Editing a nanobody against the methyltransferase RsmD

A protein surface that mixes charged side chains, exposed backbone and small hydrophobic patches poses an awkward problem: a binder must cover the greasy parts while compensating the polar groups for the water they lose. The site studied here was such a surface, on the 16S rRNA (guanine(966)-N(2))-methyltransferase RsmD from the bacterial FCB group. All structures and outcomes below were computed from models of the interface, and none was measured.

Target sequence: MRIITGALKGRVVPFDNQAFGNAATTSGRAKEAAFTMMGADLSGLSFLDLFACSGQIGLEAFSRGAEVLMCETERHRYEFIASIIQKWDLGDRICVHHGSAEKLLLSLSTEGTVFDIIFLDPPYHVQVDDRPLVEKVFSELDQSTILSNDTTVMVQHAHSVVLPRSGQNLVMVKRKQYGDTVFSAYKPSSKYDLDFNR

Starting nanobody sequence: QVQLVESGGGLVQPGGSLRLSCAASGFTISDYHMSWVRQAPGEGFEWVSSIGYNGNTADGDSAKGRFTTSRDDAKNTLYLQMSNLQPEDTGVYYCATVLQKRILDNEKSWGQGTQVTVSS

Co-folded model of the target and the binder:
Amino acid sequence: MRIITGALKGRVVPFDNQAFGNAATTSGRAKEAAFTMMGADLSGLSFLDLFACSGQIGLEAFSRGAEVLMCETERHRYEFIASIIQKWDLGDRICVHHGSAEKLLLSLSTEGTVFDIIFLDPPYHVQVDDRPLVEKVFSELDQSTILSNDTTVMVQHAHSVVLPRSGQNLVMVKRKQYGDTVFSAYKPSSKYDLDFNR
Amino acid sequence: QVQLVESGGGLVQPGGSLRLSCAASGFTISDYHMSWVRQAPGEGFEWVSSIGYNGNTADGDSAKGRFTTSRDDAKNTLYLQMSNLQPEDTGVYYCATVLQKRILDNEKSWGQGTQVTVSS
């Protein structure tokens, strides 16, 4: 898949999408739609790609000017992303963490790190207590300490999954569907007293 | 200038309680992520708990069920209510924050710490 916009525009991420389930949901058109919702220029923003898979989302956000942290639990995917960062000589404003999203969220809480944009695209087939993984991860973020009053949480999920309109601290401000994939954008409830109807 | 001042430590018997305070100046604590960290003698730092801008808290394993983190925005003060203290809780307790919004090269601002000693 090709980087669409920014400093890395036109570079090809040579990832085998057929071998990795979640990568199949990050088509070029879906990625373009997600970034239309998040913005074309992310300069000066911090970006968390919590389920990086191929690194397509995190690399695109970096190309658009963000400082990026990616998380990937599968060792070979992690090593692939790390090799791209090194091969492309991307410097130290982009990195990938090898581990579970849950353990990374705890570590970020201990370090006091907050993010401007958090992207979630957990694998659609994974269930926890008979619920899609995305529901569990959204609840953990909603209750976490890594949000700021300006954070946007972008959730990519299957159409069949119904996420809440609001959690304790987050409220859905935008929802767009592209085939079987839905992008749901959330912002902090205390900040969303402005009218974001669309 | 940013300053964090911890207080409320002391000597307590096992099973006892203490309330630690962290008075902040030079910034508004309710705008930032704040944390409690402790250091036992001869050991590294251990994260105890955190509180986010929205009042959400996260607790380390050692604090869960026994310690409560809160803040008083009017006094610009962070609190740690500790209960059922055990000798393993002995150490210096610090409050800390990160004032910059960066993923890398974040520099923590620390207080001087307050000593908690739990012994019979």
């Amino acid at each position: 898949m090709r980087i669409i916009t920014g400093a890395l525009k036109g570079r090809v991420v040579p990832f085998d999408n057929q071998a990795f389930g979640n990568a199949a949901t990050t088509s070029g058109r879906a990625k373009e739609a997600a970034f239309t919702m998040m913005g074309a220029d992310l300069s000066g923003l911090s970006f968390l790609d919590l389920f990086a898979c191929s690194g397509q989302i995190g690399l695109e956000a970096f190309s658009r000017g963000a400082e990026v942290l990616m998380c990937e639990t599968e060792r070979h995917r992690y090593e692939f992303i790390a090799s791209i960062i090194q091969k492309w000589d991307l410097g130290d404003r982009i990195c990938v963490h090898h581990g579970s999203a849950e353990k990374l969220l705890l570590s970020l809480s201990t370090e006091g790190t907050v993010f401007d944009i958090i992207f979630l695209d957990p694998p659609y087939h994974v269930q926890v207590d008979d619920r899609p993984l995305v529901e569990k991860v959204f609840s953990e973020l909603d209750q976490s300490t890594i949000l700021s009053n300006d954070t946007t949480v972008m959730v990519q999920h299957a159409h069949s999954v119904v996420l809440p309109r609001s959690g304790q601290n987050l409220v859905m401000v935008k929802r767009k569907q592209y085939g079987d994939t839905v992008f749901s954008a959330y912002k902090p409830s205390s900040k969303y007293d402005l009218d974001f109807n669309r | 200038q940013v300053q964090l001042v911890e207080s409320g430590g002391g000597l307590v018997q096992p099973g006892g309680s203490l309330r630690l305070s962290c008075a902040a100046s030079g910034f508004t604590i309710s705008d930032y992520h704040m944390s409690w960290v402790r250091q036992a003698p001869g050991e590294g730092f251990e994260w105890v708990s955190s509180i986010g801008y929205n009042g959400n808290t996260a607790d380390g394993d050692s604090a869960k069920g026994r310690f409560t983190t809160s803040r008083d925005d009017a006094k610009n003060t962070l609190y740690l209510q500790m209960s059922n203290l055990q000798p393993e809780d002995t150490g210096v307790y610090y409050c800390a924050t990160v004032l910059q919004k960066r993923i890398l090269d974040n520099e923590k601002s620390w207080g001087q710490g307050t000593q908690v000693t739990v012994s019979s």

Residues were numbered sequentially along each chain, without an antibody scheme. In the starting model, the nanobody's H33, W47 and S50 lay around target S109 and T110, part of CDR2 met the target stretch from D142 to N149, and CDR3 reached target E67, V68 and R93. Each step edited the template, meaning the best design so far.

The first step combined N54E in CDR2 with I103M and L104F in CDR3. N54 had grazed target N169, L104 had leaned on target R93, and I103 had nestled against target S46, E67, V68 and F115, with a backbone hydrogen bond to E67. The variant scored far below the template and was dropped. It could not be placed reliably on the target, so no contacts showed which edit was responsible.

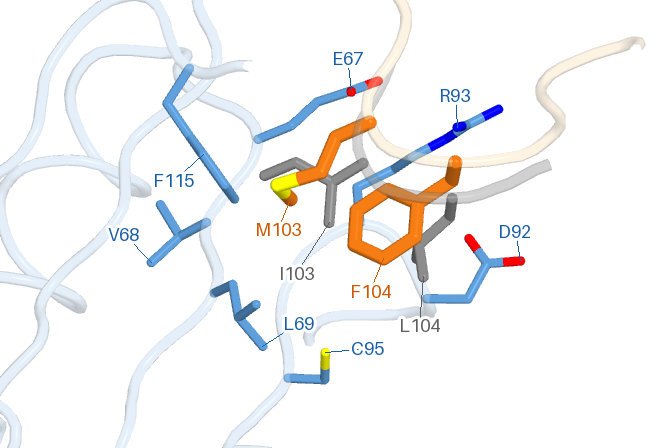
I103M and L104F are shown near target E67, V68, R93 and F115, with old side chains gray, new ones orange and target residues blue. Throughout, dashed lines are the polar contacts of just the one model drawn; the text counts only contacts that most of the models share.

Next came R102N, which removed a CDR3 positive charge lying close to the similarly charged target R93. The predicted effect was strongly negative, and R102 stayed. No dependable binding arrangement emerged. Any relief of repulsion was apparently outweighed by something else, perhaps a role of the arginine in shaping the loop.

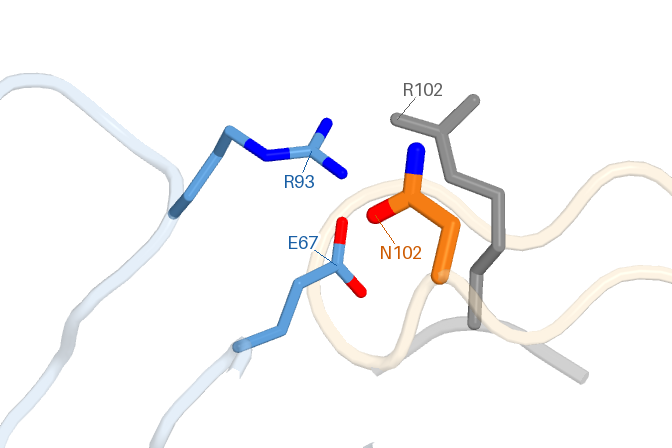
R102N is shown with target E67 and R93.

R102Q replaced the same arginine, beside target R93, with a longer neutral amide. It scored below the template and was not kept. Its placement was again uncertain. The smaller penalty might reflect glutamine's closer resemblance to arginine in length, but there were no contacts to support that reading.

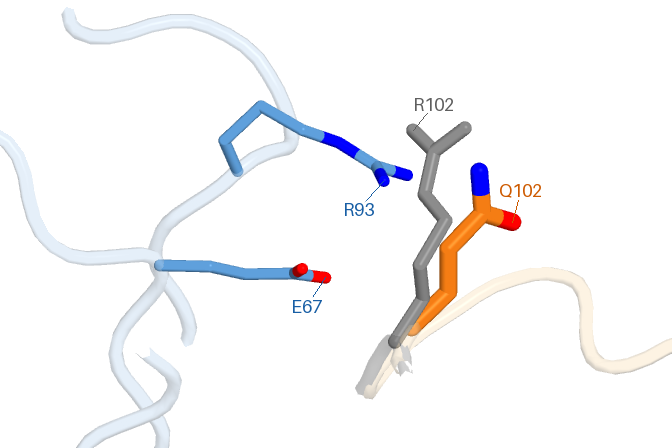
R102Q is shown with target E67 and R93.

N106K lengthened a CDR3 residue that had only brushed target T113. The modelled interface improved, and K106 entered the template. The lysine lay against T113 and hydrogen-bonded to it, suggesting that its long, flexible chain spanned a gap that asparagine could not.

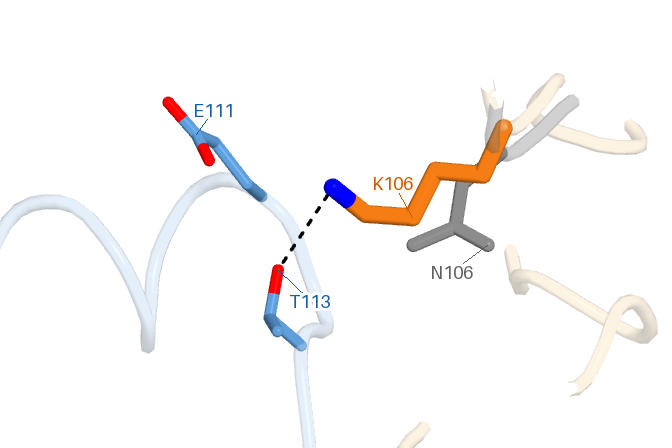
N106K is shown beside target E111 and T113.

The following step joined Y53R, R102K and K106I. Y53 had covered target L147, S148 and N149, R102 now sat at the fringe of target E67, and K106 held its bond to target T113. The modelled interface deteriorated sharply, leaving the template unchanged. The variant had no trustworthy position on the target. Isoleucine could not have supplied lysine's side-chain hydrogen bond, although either of the other edits may also have contributed.

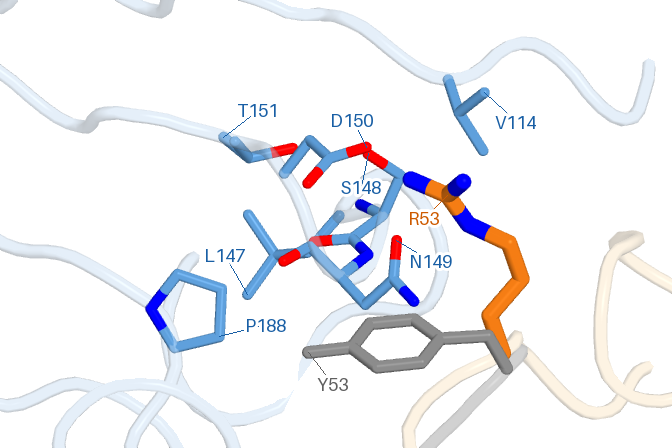
Y53R, with the variant laid onto the earlier design's pose, is shown near target V114, L147, S148 and N149.

Y53F, I103E and D105S were then made together. Y53 had rested on target L147 to N149, I103 had touched target E67, V68, L69, T113 and F115, and D105 had been near another acid, target D92. This set was expected to hurt greatly and was discarded. The model gave no credible complex. Pushing a carboxylate into a largely hydrophobic patch beside target E67 was a plausible cause, though it was never tested alone.

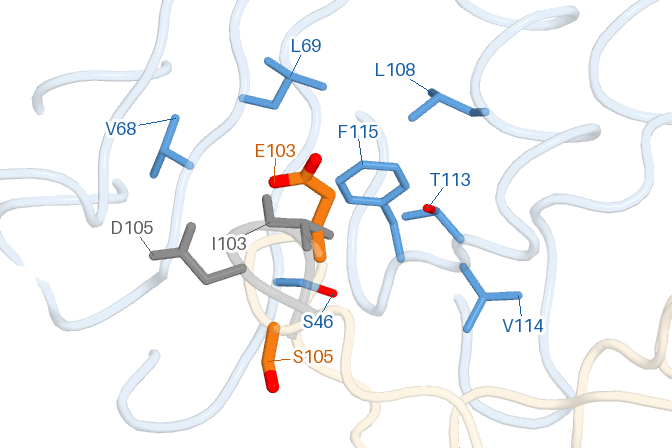
I103E and D105S are shown with target V68, L69, T113 and F115.

Y53F appeared again, this time with N56K and K108Y. Alongside Y53's contacts with target L147 to N149, N56 had hydrogen-bonded to target N169 and to the backbone of target D142 and S144. K108 had bonded to the backbone of target T110 and touched target E111. The result fell far below the template and was set aside. Its contacts could not be read with confidence, but disturbing polar anchors in both CDR2 and CDR3 may have been costly.

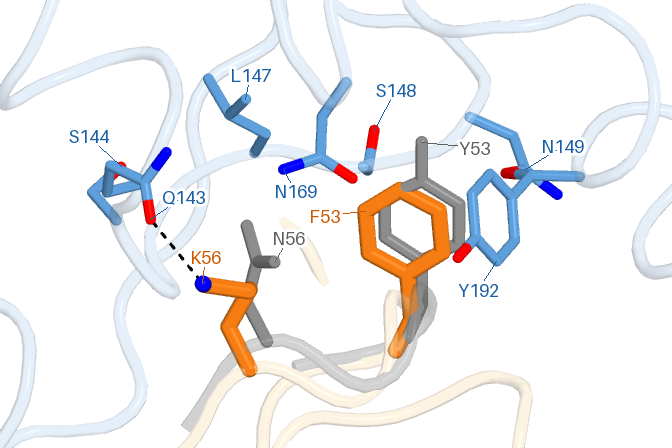
Y53F and N56K are shown among target Q143, S144, L147, N149 and N169.

In CDR1, H33N altered a histidine that had touched target G112 and hydrogen-bonded to both target T145 and the backbone of target S109. The predicted effect was negative, so H33 remained. Asparagine still met G112 and bonded to T145, now including its backbone, but lost the link to S109. The histidine ring probably bridged two segments of the target that the shorter amide could not reach together.

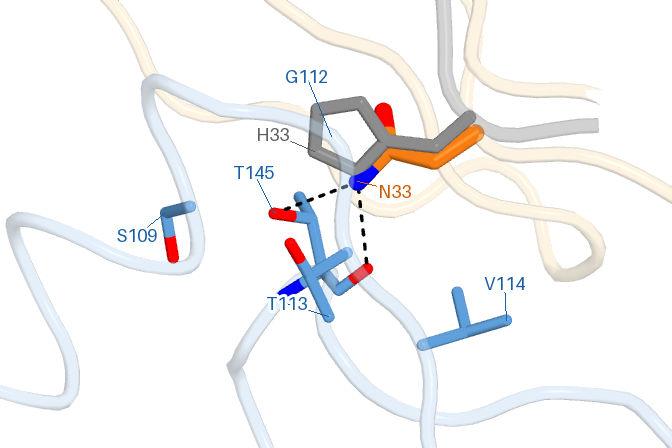
H33N is shown with target S109, G112 and T145.

L104F was then tried by itself. In the template, L104 lay against target R93 and made a backbone hydrogen bond to target E67. The modelled interface improved greatly, and F104 was carried forward. The ring spread over target E67, R93, I94 and C95, though the backbone bond was gone. Elsewhere, the nanobody's K101 gained contact with target V114 and its K108 left target E111. A broad, flat side chain likely covered the strand and the hydrocarbon stems of the charged residues better than leucine had. This edit had also been part of the first step, showing how a poor combination could conceal a useful member.

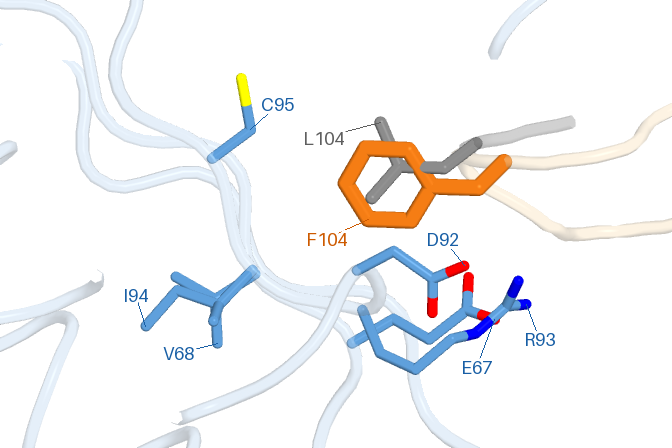
L104F is shown against target E67, R93, I94 and C95.

Y53P, N54L and I103L followed as a group. Y53 had lain over target L147 to N149, N54 by now hydrogen-bonded to target N169, and I103 sat among target S46, E67, V68, L69 and F115. The variant scored above the template and replaced it. P53 met target V114, L147 and S148, while L54 gave up the hydrogen bond and stretched across target L147, S148, N149, N169 and P188. L103 retained isoleucine's partners except S46. Target V114 also gained contact with the nanobody's H33 and lost it with K101. Wider nonpolar coverage by CDR2 may have explained the gain, but no single edit could be credited.

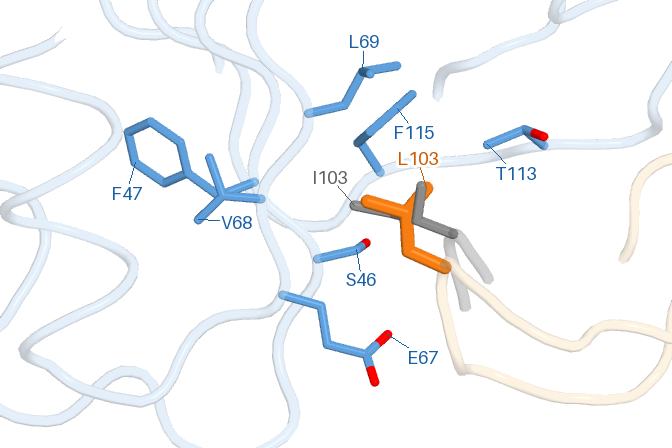
I103L is shown with target E67, V68, L69 and F115.

L103I reversed one of those edits, at a leucine touching target E67, V68, L69 and F115. The predicted effect was neutral, and the template kept L103. Isoleucine regained target S46 and preserved the backbone bond to E67, with minor shifts elsewhere. Either branched aliphatic residue seemed to fit, which pointed to the CDR2 pair as the source of the preceding gain.

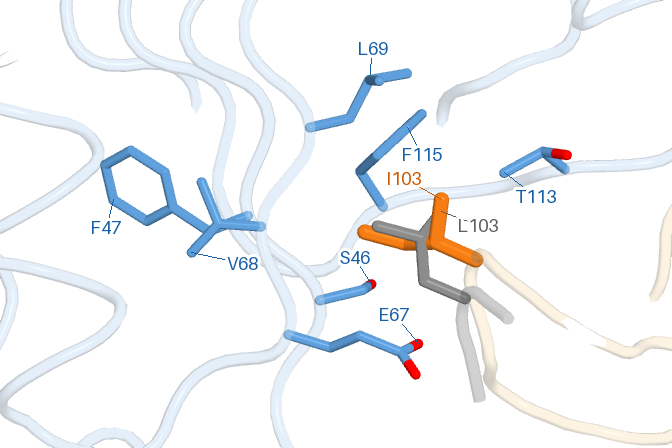
L103I is shown with target S46, E67, V68, L69 and F115.

L103F put an aromatic ring where leucine had met target E67, V68, L69 and F115. The modelled interface deteriorated, and the edit was rejected. Phenylalanine held the backbone bond and still touched L69 and F115, but moved from E67 and V68 toward target L108 and T113. The ring was probably too bulky or too flat to sit where the aliphatic chains had.

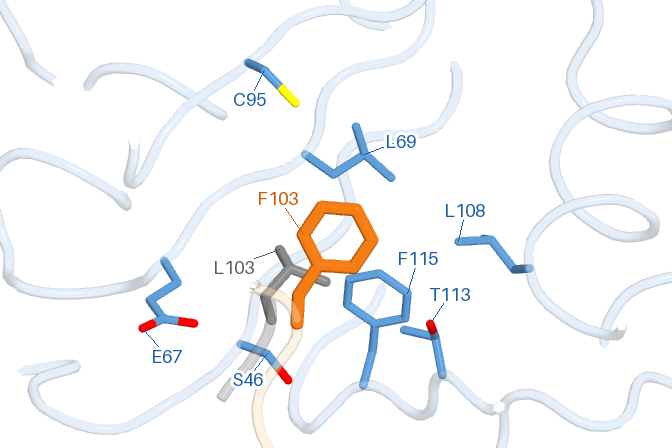
L103F is shown near target L69, L108, T113 and F115.

Another step combined H33F, N56I and F104L. H33 had hydrogen-bonded to target S109 and T145, N56 had done so to target D142, S144 and N169, and F104 had covered target E67 and R93 to C95. The predicted effect was large and negative, and none was adopted. F33 and I56 stayed near their old partners but made no hydrogen bonds, L104 reached only target D92, and the nanobody's W47 lost target L106 and S109. Since separate steps had favored H33 and F104, the damage was probably shared.

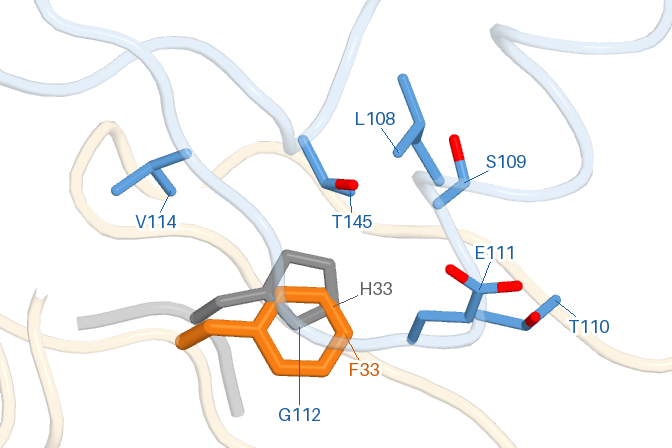
H33F is shown with target S109, G112, V114 and T145.

L54T, L103N and F104Y each introduced a polar group. L54 had spanned target L147 to N149, N169 and P188, L103 had occupied the patch around target V68 and F115, and F104 had lain on target E67 and R93 to C95. The variant scored far below the template, which stood. T54 retained only target L147, N103 only target E67, and Y104 only target C95. Lost nonpolar contact was the likely cause, although the cost of each edit, including tyrosine's added hydroxyl, remained unknown.

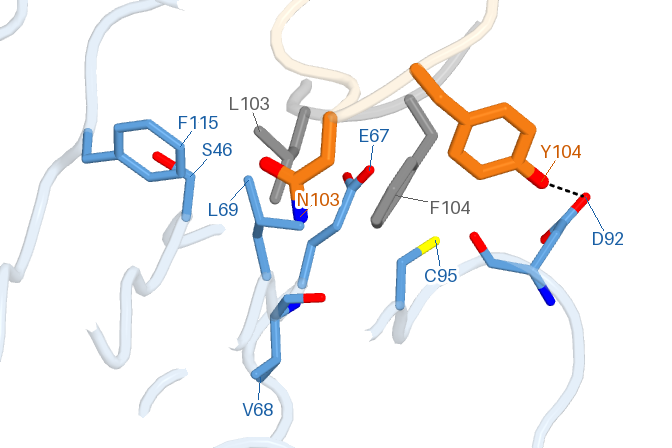
F104Y and L103N are shown with target E67, V68, C95 and F115.

P53I exchanged the proline resting on target V114, L147 and S148 for a branched side chain. It scored about level with the template, so P53 stayed. Isoleucine kept V114 and S148 but not L147. The position therefore seemed not to depend on proline's rigid ring, accepting another modest nonpolar residue.

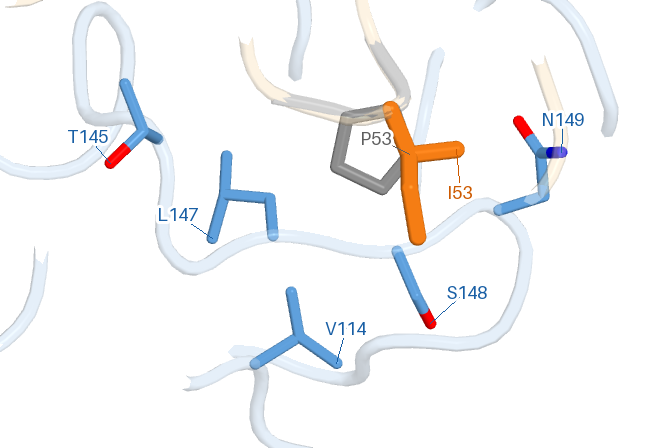
P53I is shown beside target V114, L147 and S148.

S50W greatly enlarged a CDR2 serine that had hydrogen-bonded to the backbone of target S109. The edit was expected to hurt and was left out. Tryptophan touched target T145, but the hydrogen bond disappeared and the nanobody's neighboring W47 lost target L106 and S109. The large ring may have wedged apart a region that already fitted closely.

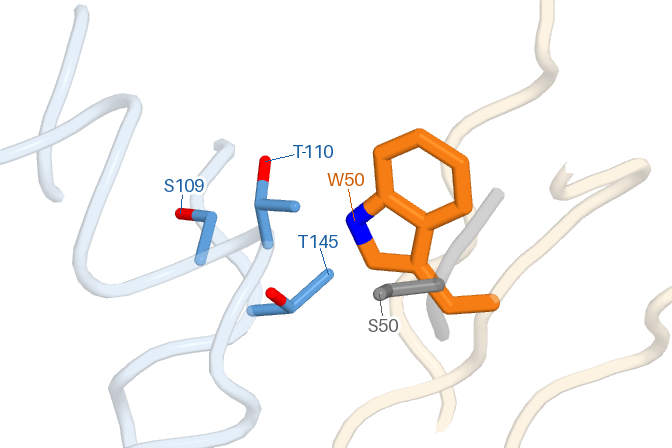
S50W is shown with target S109, T110 and T145.

F104S put a small hydroxyl side chain in place of the ring lying on target E67, R93, I94 and C95. The modelled interface deteriorated, and F104 was retained. Serine formed a hydrogen bond to the backbone of target D92 but kept none of the ring's contacts. The new bond apparently could not repay the loss of covered surface.

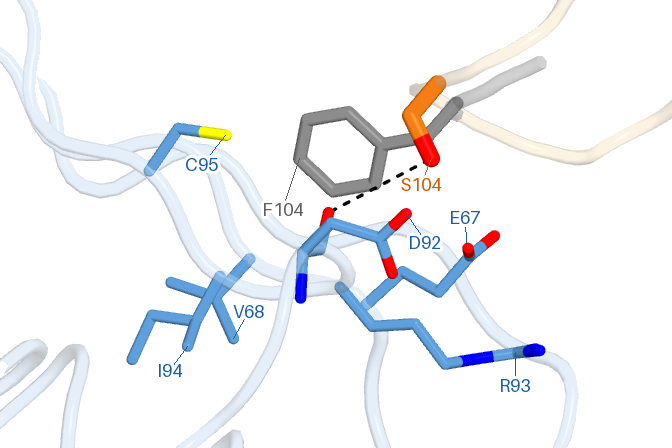
F104S is shown with target E67, D92, R93, I94 and C95.

G52L, L54Y and K108Q were applied together. G52 had made glancing contact with target T145, L54 had lain across target L147 to N149, N169 and P188, and K108 had bonded to the backbone of target T110. The predicted effect was strongly negative, and the template did not change. No reliable complex was available to explain this. Crowding from larger side chains in CDR2 was one possibility, and loss of the lysine's bond another.

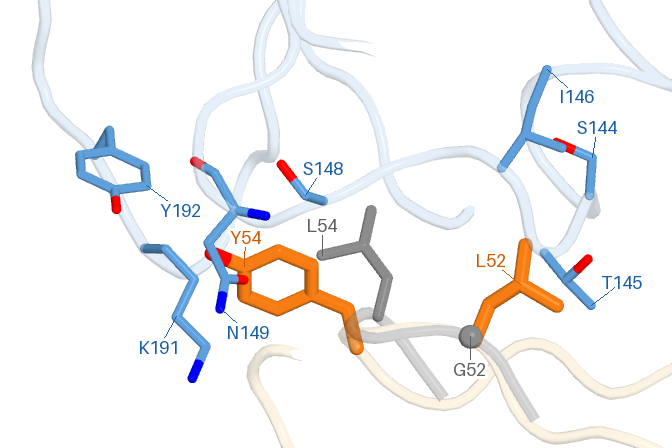
L54Y and G52L, with the variant laid onto the earlier design's pose, are shown near target S144, T145, S148 and N149.

The best design overall carried Y53P, N54L, I103L, L104F and N106K. It scored far above the starting nanobody, and its interface was predicted with confidence.

Final sequence: QVQLVESGGGLVQPGGSLRLSCAASGFTISDYHMSWVRQAPGEGFEWVSSIGPLGNTADGDSAKGRFTTSRDDAKNTLYLQMSNLQPEDTGVYYCATVLQKRLFDKEKSWGQGTQVTVSS

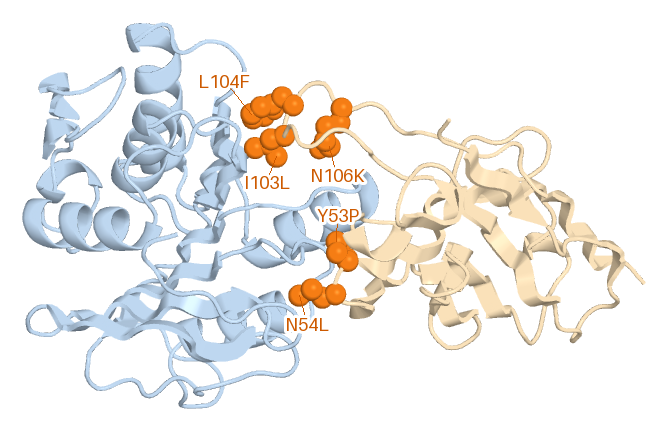
The whole final complex is shown with the target pale blue, the nanobody pale orange and the side chains that differ from the start as orange spheres.

Taken together, the predictions favored a binder with well-fitted nonpolar side chains alongside preserved hydrogen bonds. In CDR3, that meant phenylalanine at 104 over target R93 to C95, leucine or isoleucine at 103 against target V68, L69 and F115, and lysine at 106 reaching target T113. In CDR2, they favored proline or isoleucine at 53 paired with leucine at 54, around target L147 and S148. The binder's H33 and S50 were best left bonded to the backbone of target S109, with framework W47 seated nearby. Its N56 and K108 also bonded to target backbone, though they were only ever edited in combinations.

The predictions argued against a bulky ring at binder position 50 or 103, a smaller residue at 104, and an amide in place of H33 or R102, even though that arginine began beside a like charge. Less directly, the combined edits warned against polar side chains at 103 and against trading the binder's hydrogen-bonding residues for purely hydrophobic ones.